Q: The target is a response regulator receiver domain-containing protein from Alkalimonas.

Target sequence: MTTARVLLLDDDSYMLNAYQRMLRAAPYPCHFEQSCSQARQFLAEHPTELLLIDYLMPEQNGLDFCKGQSAWAMATRCYLLSGMETTSEMQQAVTQGLIQGILTKPITKAELLAFLHQQLS

Starting antibody Fv, each chain numbered sequentially: VH: EVQLVESGGGLVQPGGSLRLSCAASGFTLDVLPIHWVRQAPGKGLEWVASILALDGDTSYADSVKGRFTISADTSKNTAYLQMNSLRAEDTAVYYCARQGLSVPGGVPLPGGIAYWGQGTLVTVSS VL: DIQMTQSPSSLSASVGDRVTITCRASQSIYRYLAWYQQKPGKAPKLLIYSTSNLQSGVPSRFSGSRSGTDFTLTISSLQPEDFATYYCQQDLDDPHTFGQGTKVEIK

Predicted starting complex, target first:
Amino acid sequence: MTTARVLLLDDDSYMLNAYQRMLRAAPYPCHFEQSCSQARQFLAEHPTELLLIDYLMPEQNGLDFCKGQSAWAMATRCYLLSGMETTSEMQQAVTQGLIQGILTKPITKAELLAFLHQQLS
Amino acid sequence: EVQLVESGGGLVQPGGSLRLSCAASGFTLDVLPIHWVRQAPGKGLEWVASILALDGDTSYADSVKGRFTISADTSKNTAYLQMNSLRAEDTAVYYCARQGLSVPGGVPLPGGIAYWGQGTLVTVSS
Amino acid sequence: DIQMTQSPSSLSASVGDRVTITCRASQSIYRYLAWYQQKPGKAPKLLIYSTSNLQSGVPSRFSGSRSGTDFTLTISSLQPEDFATYYCQQDLDDPHTFGQGTKVEIK
């Protein structure tokens, strides 16, 4: 049974395509979703170790998604992808353990691969 | 303790070839880029090439494209720079260097070229 | 290619002076700017990565900042061991270009 160890959620298809190219040779199964509803469905059906989620999304911002997931989800570790300055709400969520951290956009291929290797090895 | 040791420099005639080696210890060549950076006598630093050993992704400065090839042998934990069709302007100290890992705000990300070898001199002269 | 224009090319300063070196990128490079120090006969040493993050073991008198495409390295109180050549480098996109360097000399 092949399952994803990583879910990347971003509503921007250009960003998801870029992530797919960056992670083409990654030694970890990665799954990609464009909507919060599809991501929830995936997480409900598949154990997932790591969620990378874009902050600014139309359905629900990534921080609120992660807060809701901690109420229902198994031990999925959430990291927020943000092009914005870190807000006090984001910092508070890290301190409370609701998200594990914040990755600053833009992110290079080398940064993304090194981060995933650190998190999954 | 990350260490990088270059070897293979020397005197070579124009049009000749040399292969530089960079033996790495204290880390595995995999997910962090390895770079070659050169410095001509009395001049500044020039980035030459990089490789990401995980997927073999390489890139080169325009001044060396088609003449130089960067590679890595993960079983020997060693990176290489094959230099062909050498020119006088290739005369320089060649540094092997590695991208660092840093933990800004608790998230480990690659950060700068943190580790440098001692350099190996390549002289291209008739 | 992204050009990095570093200024000044050299400067003279006394121990205790505040020293500022600037580097301008020809296009946006976001946070992807590093500063290196190099002494004669030695390999470069990373000082600052990602614009303003101090590398481990580097004294706090070194700092980095950004305004748009202009990047600044500041030494708040110059020490005898700080007389060296300083380089900026962008590491957003290939080729990972260096500035031409700034030599800091004793006055």

A: All structures and outcomes here are computed, not measured, with each mutation's effect inferred from the predicted interface.

Q: What happens with heavy valine 103 to phenylalanine and proline 110 to leucine, both in CDR-H3?

A: Val103 has no stable contact, while Pro110 rests on target Glu111 and Ala114. The variant scores above the start and becomes the incumbent. Phe103 reaches target Gln118 and Leu110 adds Ala110. Larger nonpolar side chains probably cover more of this helix, though neither is tested alone here.

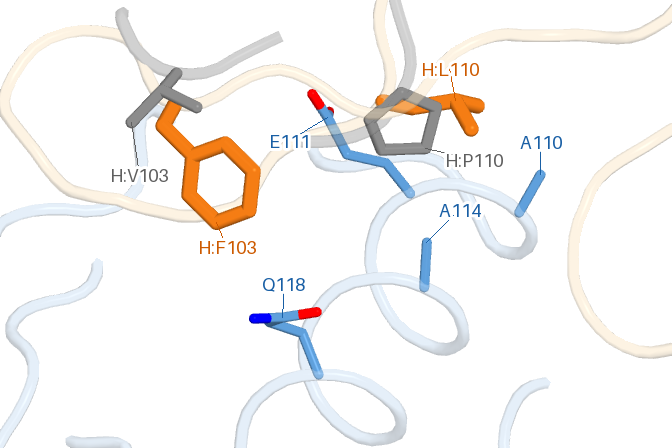
Heavy proline 110 to leucine and valine 103 to phenylalanine near target Ala110, Glu111, Ala114 and Gln118, with old side chains gray, new ones orange and target residues blue. Dashes in these pictures mark polar contacts in a single prediction; the description keeps to bonds found in a majority of the models.

Q: And heavy valine 107 to asparagine?

A: Val107 lies against target Phe115. The predicted effect is negative. Asn107 only grazes target Ile102, and its amide probably suits this hydrophobic patch poorly.

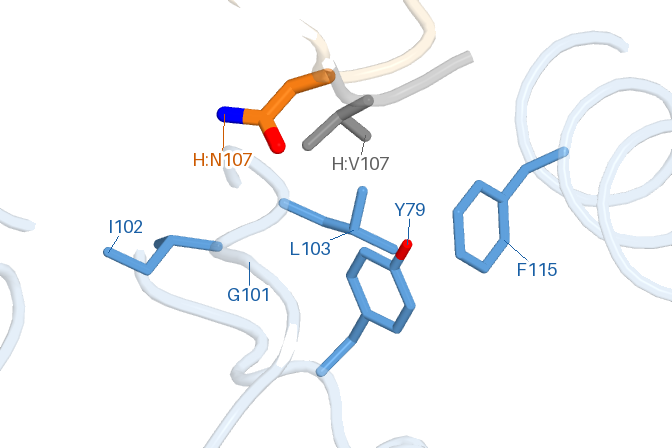
Heavy valine 107 to asparagine near target Ile102 and Phe115.

Q: What about heavy leucine 109 to phenylalanine, heavy leucine 110 to arginine and light arginine 31 to tyrosine?

A: Leu109 meets target Leu103 and Glu111, Leu110 covers Ala110, Glu111 and Ala114, and Arg31 of CDR-L1 forms a salt bridge with Glu111. This scores far below the incumbent. No reliable pose emerges to show which mutation is responsible.

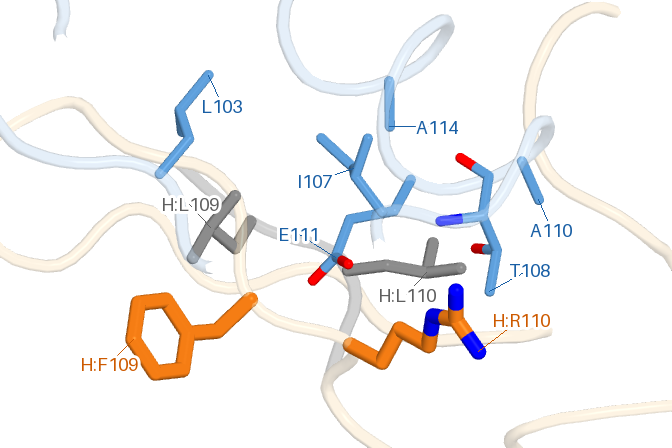
Heavy leucine 110 to arginine and leucine 109 to phenylalanine, laid onto the earlier pose near target Leu103 and Glu111.

Q: And heavy leucine 109 to phenylalanine alone?

A: Removing that leucine from target Leu103 and Glu111 has a negative predicted effect. Phe109 just brushes Glu111, and heavy Val107 loses target Phe115. The ring may fit the loop less well.

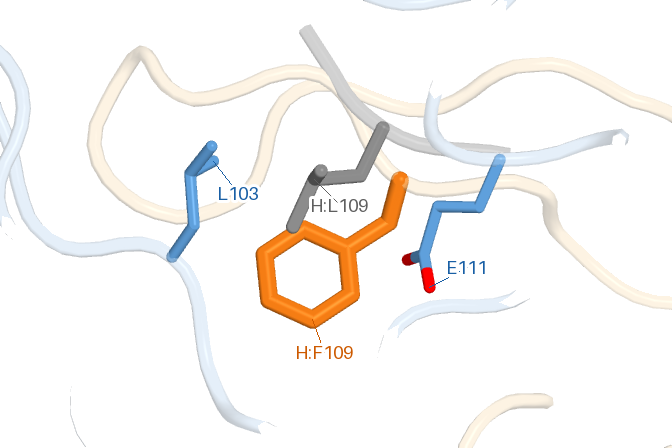
Heavy leucine 109 to phenylalanine near target Leu103 and Glu111.

Q: How does heavy aspartate 55 to histidine fare, in CDR-H2?

A: Asp55 forms a salt bridge with target Lys109. The variant scores below the incumbent. His55 hydrogen-bonds to the backbone of target Ala25 and touches Leu113, apparently too little to replace the charge pair.

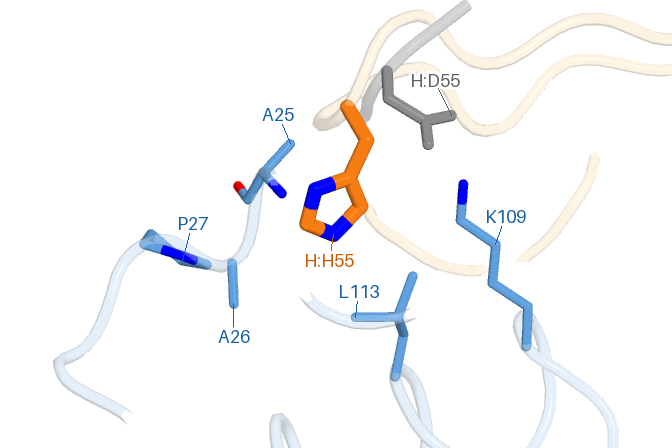
Heavy aspartate 55 to histidine near target Ala25, Lys109 and Leu113.

Q: What of heavy leucine 110 to asparagine, light tyrosine 30 to glutamine and light arginine 31 to leucine?

A: Leu110 sits on target Ala110, Glu111 and Ala114, Tyr30 rests on Pro106, and Arg31 pairs with Glu111. The predicted effect is strongly negative. The antibody cannot be placed with confidence, perhaps because both chains lose contacts together.

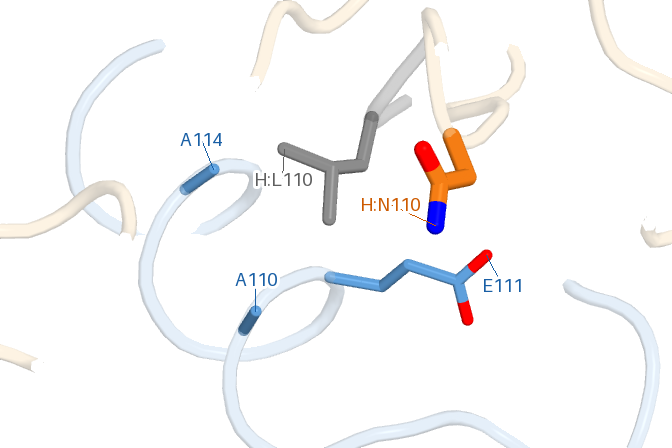
Heavy leucine 110 to asparagine near target Ala110, Glu111 and Ala114.

Q: And heavy phenylalanine 103 to tyrosine with leucine 109 to asparagine?

A: Phe103 touches target Gln118, and Leu109 touches Leu103 and Glu111. The pair scores below the incumbent. Tyr103 keeps its contact, whereas Asn109 only skims Glu111, making the lost leucine the likelier cause.

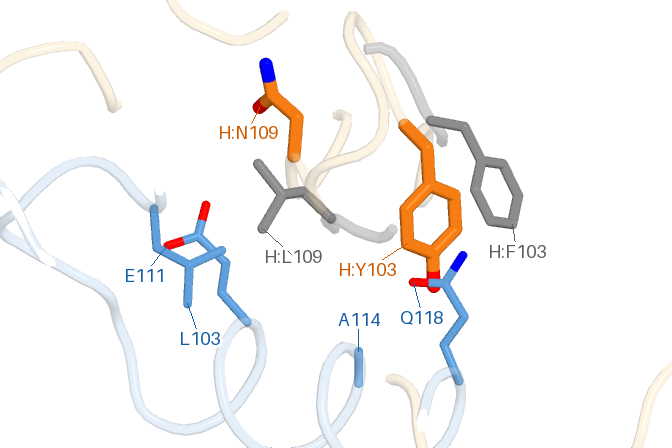
Heavy phenylalanine 103 to tyrosine and leucine 109 to asparagine near target Leu103, Glu111 and Gln118.

Q: What about heavy leucine 54 to arginine with light tyrosine 32 to serine?

A: Leu54 lies against target Leu113. Tyr32 hydrogen-bonds to target Glu111 and the Pro106 backbone, and leans on Thr108. The variant scores far below the incumbent, with no dependable pose. Serine may be too short for those bonds, or arginine unwelcome near target Lys109.

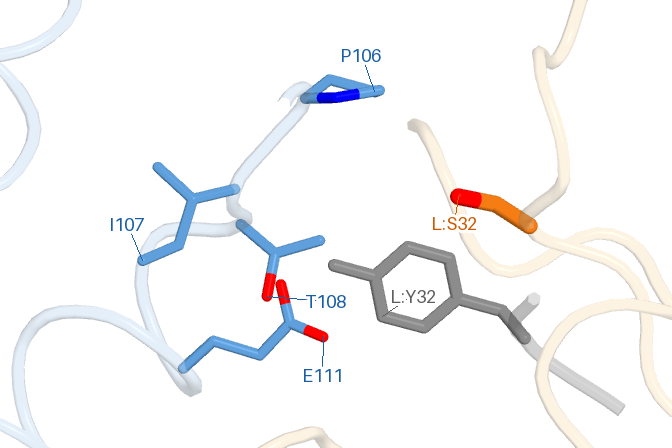
Light tyrosine 32 to serine near target Pro106, Thr108 and Glu111.

Q: And heavy leucine 52 to isoleucine, leucine 101 to isoleucine and valine 107 to leucine?

A: Leu52 grazes target Lys109 and Leu113, Leu101 grazes Ala114 and Gln118, and Val107 meets Phe115. The predicted effect is positive, making this the incumbent. Both isoleucines settle against those same partners, and Leu107 spans target Tyr79, Leu103 and Phe115. Closer nonpolar fit probably helps, with the credit undivided.

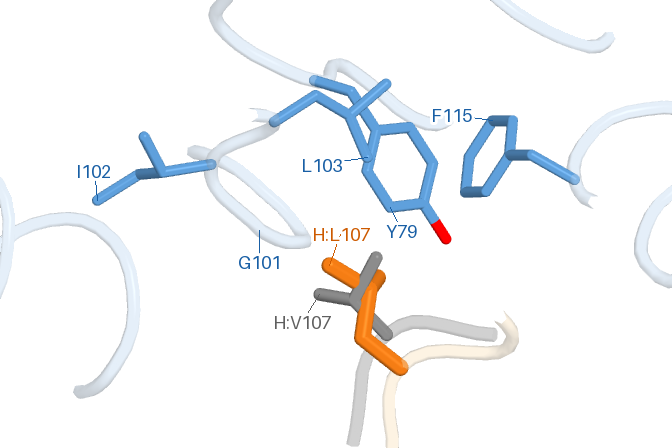
Heavy valine 107 to leucine near target Tyr79, Leu103 and Phe115.

Q: What of heavy aspartate 57 to asparagine, heavy leucine 110 to valine and light tyrosine 32 to leucine?

A: Asp57 pairs with target Lys109, Leu110 covers Ala110, Glu111 and Ala114, and Tyr32 hydrogen-bonds to Glu111 and the backbone of Pro106 and Thr108. The predicted effect is strongly negative, and the pose is uncertain. Losing a charge and a hydroxyl together is a plausible cause.

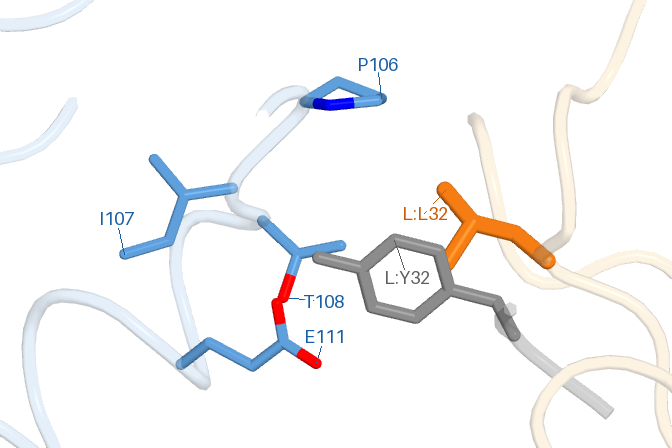
Light tyrosine 32 to leucine near target Pro106, Thr108 and Glu111.

Q: And heavy leucine 107 to threonine, heavy leucine 110 to alanine and light aspartate 93 to serine?

A: Leu107 touches target Tyr79, Leu103 and Phe115, Leu110 touches Ala110, Glu111 and Ala114, and Asp93 has no lasting contact. The variant scores about level with the incumbent, which stays. Thr107 keeps Tyr79 and Leu103, Ala110 of the heavy chain makes a backbone hydrogen bond to target Glu111, and Ser93 remains unengaged. Neither leucine seems essential.

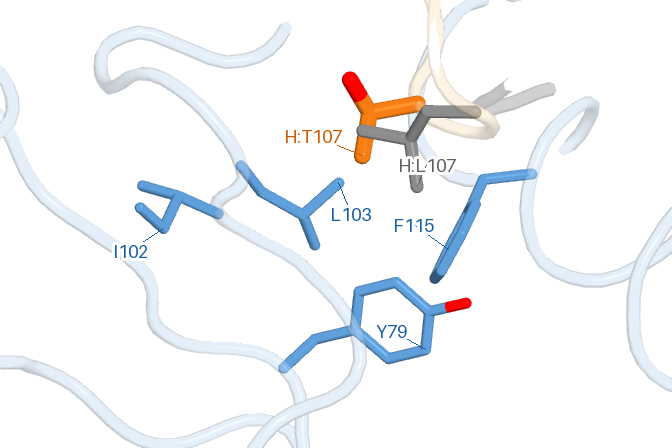
Heavy leucine 107 to threonine near target Tyr79, Leu103 and Phe115.

Q: What about heavy proline 108 to asparagine with light aspartate 91 to serine?

A: Pro108 rests on target Phe115 and Gln118, while Asp91 brushes Thr108. This scores below the incumbent. Ser91 still brushes Thr108, but Asn108 holds no contact. Proline may supply both nonpolar surface and loop shape.

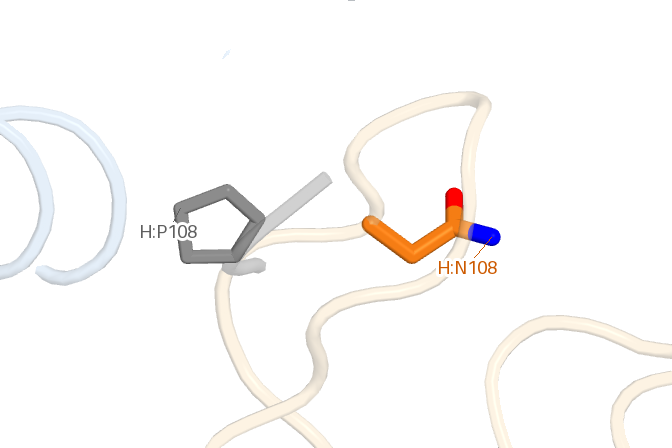
Heavy proline 108 to asparagine, with the old binder laid onto the new pose and no target residue close enough to draw.

Q: And heavy leucine 110 back to proline?

A: Leu110 covers target Ala110, Glu111 and Ala114. The predicted effect is roughly neutral, so the leucine stays. Pro110 keeps only Glu111, while heavy Ile101 and Phe103 gain contacts that may compensate. This hints that Phe103 matters more in the first variant, although the background differs.

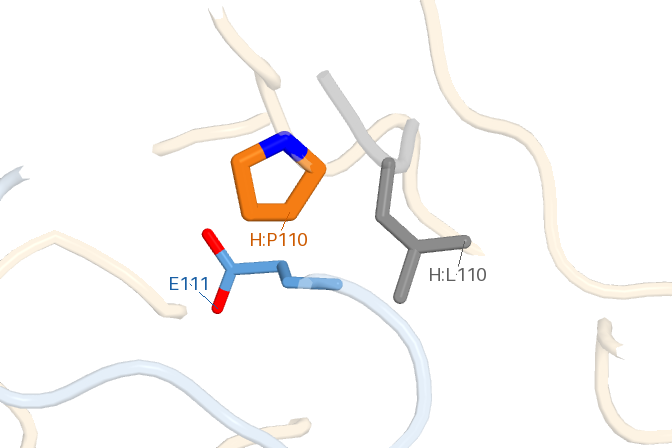
Heavy leucine 110 to proline near target Glu111, with the old binder laid onto the new pose.

Q: How about heavy leucine 54 to methionine with proline 108 to serine?

A: Leu54 touches target Ala25 and Leu113, and Pro108 touches Phe115 and Gln118. The pair scores far below the incumbent. Met54 trades Ala25 for Pro27, Ser108 loses Phe115, and heavy Leu109 and Leu110 also shed contacts. The missing proline may unsettle the loop, though methionine could contribute.

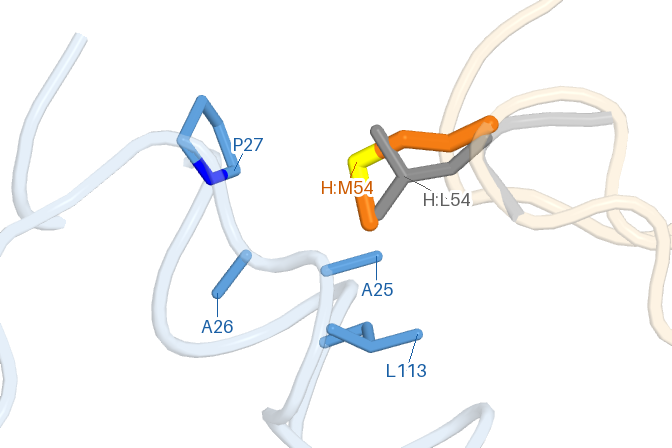
Heavy leucine 54 to methionine near target Ala25, Pro27 and Leu113.

Q: And heavy leucine 32 to tyrosine, in CDR-H1?

A: Leu32 lies against target Ala114. The variant scores above the incumbent and replaces it. Heavy Tyr32 makes no stable target contact, and its neighbors both gain and lose some, so the contacts do not explain the improvement.

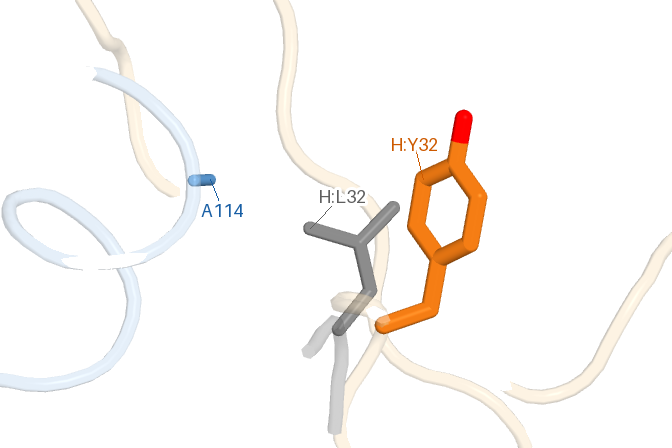
Heavy leucine 32 to tyrosine near target Ala114.

Q: What of heavy valine 31 to isoleucine with light arginine 31 to alanine?

A: Val31 meets target Ala114 and His117, and Arg31 pairs with Glu111. The predicted effect is about nil, and the incumbent stays. Ile31 keeps both contacts, while Ala31 has none. The salt bridge seems dispensable, though a new one between heavy Asp57 and target Arg24 may offset its loss.

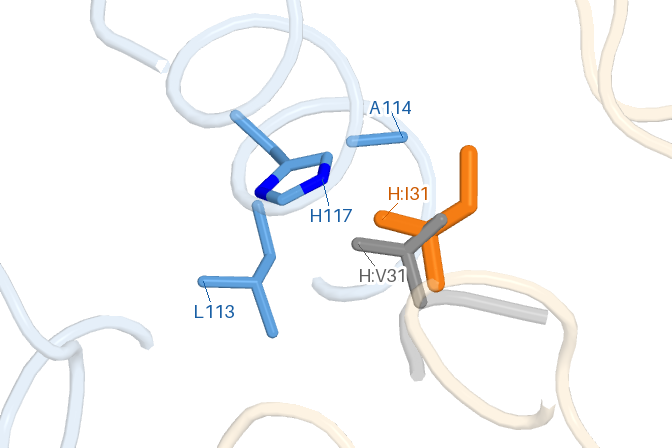
Heavy valine 31 to isoleucine near target Ala114 and His117.

Q: And heavy leucine 107 to phenylalanine with leucine 110 to arginine?

A: Leu107 now touches target Tyr79 and Ile102, and Leu110 meets Glu111, with a backbone hydrogen bond. This scores far below the incumbent. Phe107 loses Tyr79, while Arg110 keeps the Glu111 contacts without forming a salt bridge. Either may be too bulky, but these modest contact changes hardly explain the drop.

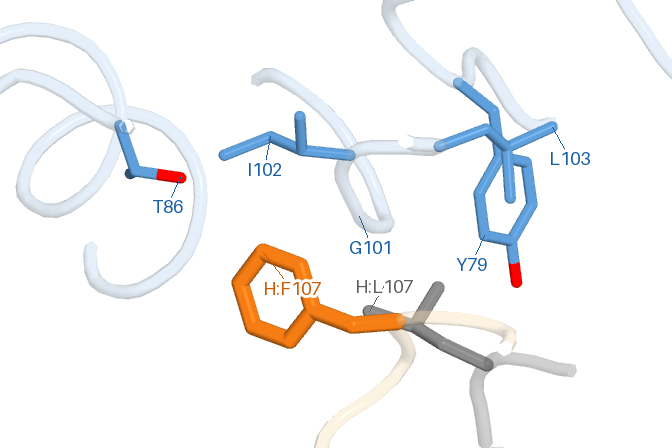
Heavy leucine 107 to phenylalanine near target Tyr79 and Ile102.

Q: Which design is best overall?

A: The one carrying heavy Tyr32, Ile52, Ile101, Phe103, Leu107 and Leu110, with the light chain unchanged. It scores far above the start, with a confidently predicted interface.

Its sequence: VH: EVQLVESGGGLVQPGGSLRLSCAASGFTLDVYPIHWVRQAPGKGLEWVASIIALDGDTSYADSVKGRFTISADTSKNTAYLQMNSLRAEDTAVYYCARQGISFPGGLPLLGGIAYWGQGTLVTVSS VL: DIQMTQSPSSLSASVGDRVTITCRASQSIYRYLAWYQQKPGKAPKLLIYSTSNLQSGVPSRFSGSRSGTDFTLTISSLQPEDFATYYCQQDLDDPHTFGQGTKVEIK

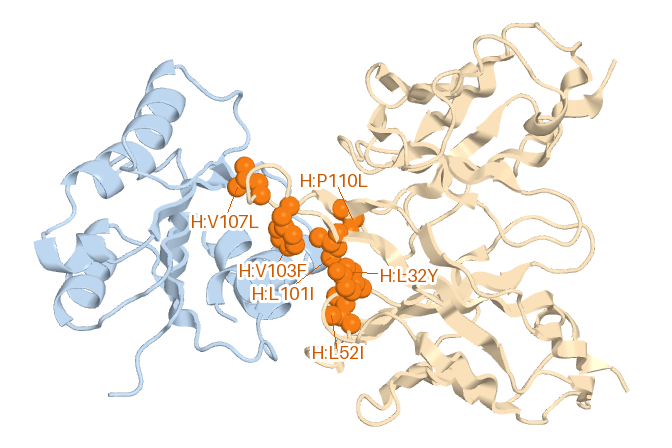
The final complex, with the target pale blue, the binder pale orange and side chains that differ from the start as orange spheres.

Q: What does this target want from a binder?

A: The predictions favor nonpolar cover of the target helix from Lys109 to Gln118, supplied by heavy Val31, Pro33, Ile52, Leu54, Ile101, Phe103 and Pro108. Beside target Tyr79 and Ile102, heavy 107 suits leucine, with threonine tolerated in combination. Heavy 109 prefers leucine, and heavy 110 accepts leucine, proline or, in combination, alanine. Heavy 32 favors tyrosine over leucine for unclear reasons.

They also favor heavy Asp55 and Asp57 against target Lys109, and light Tyr32 hydrogen-bonding to target Pro106 and Glu111, with light Tyr30 alongside. Only Asp55 among these is tested alone, and light Arg31 appears less important.

They disfavor histidine at heavy 55, asparagine at heavy 107 and phenylalanine at heavy 109. On the weaker evidence of combined mutations, they also argue against arginine at heavy 110 and against replacing heavy Leu54, heavy Pro108 or light Tyr32.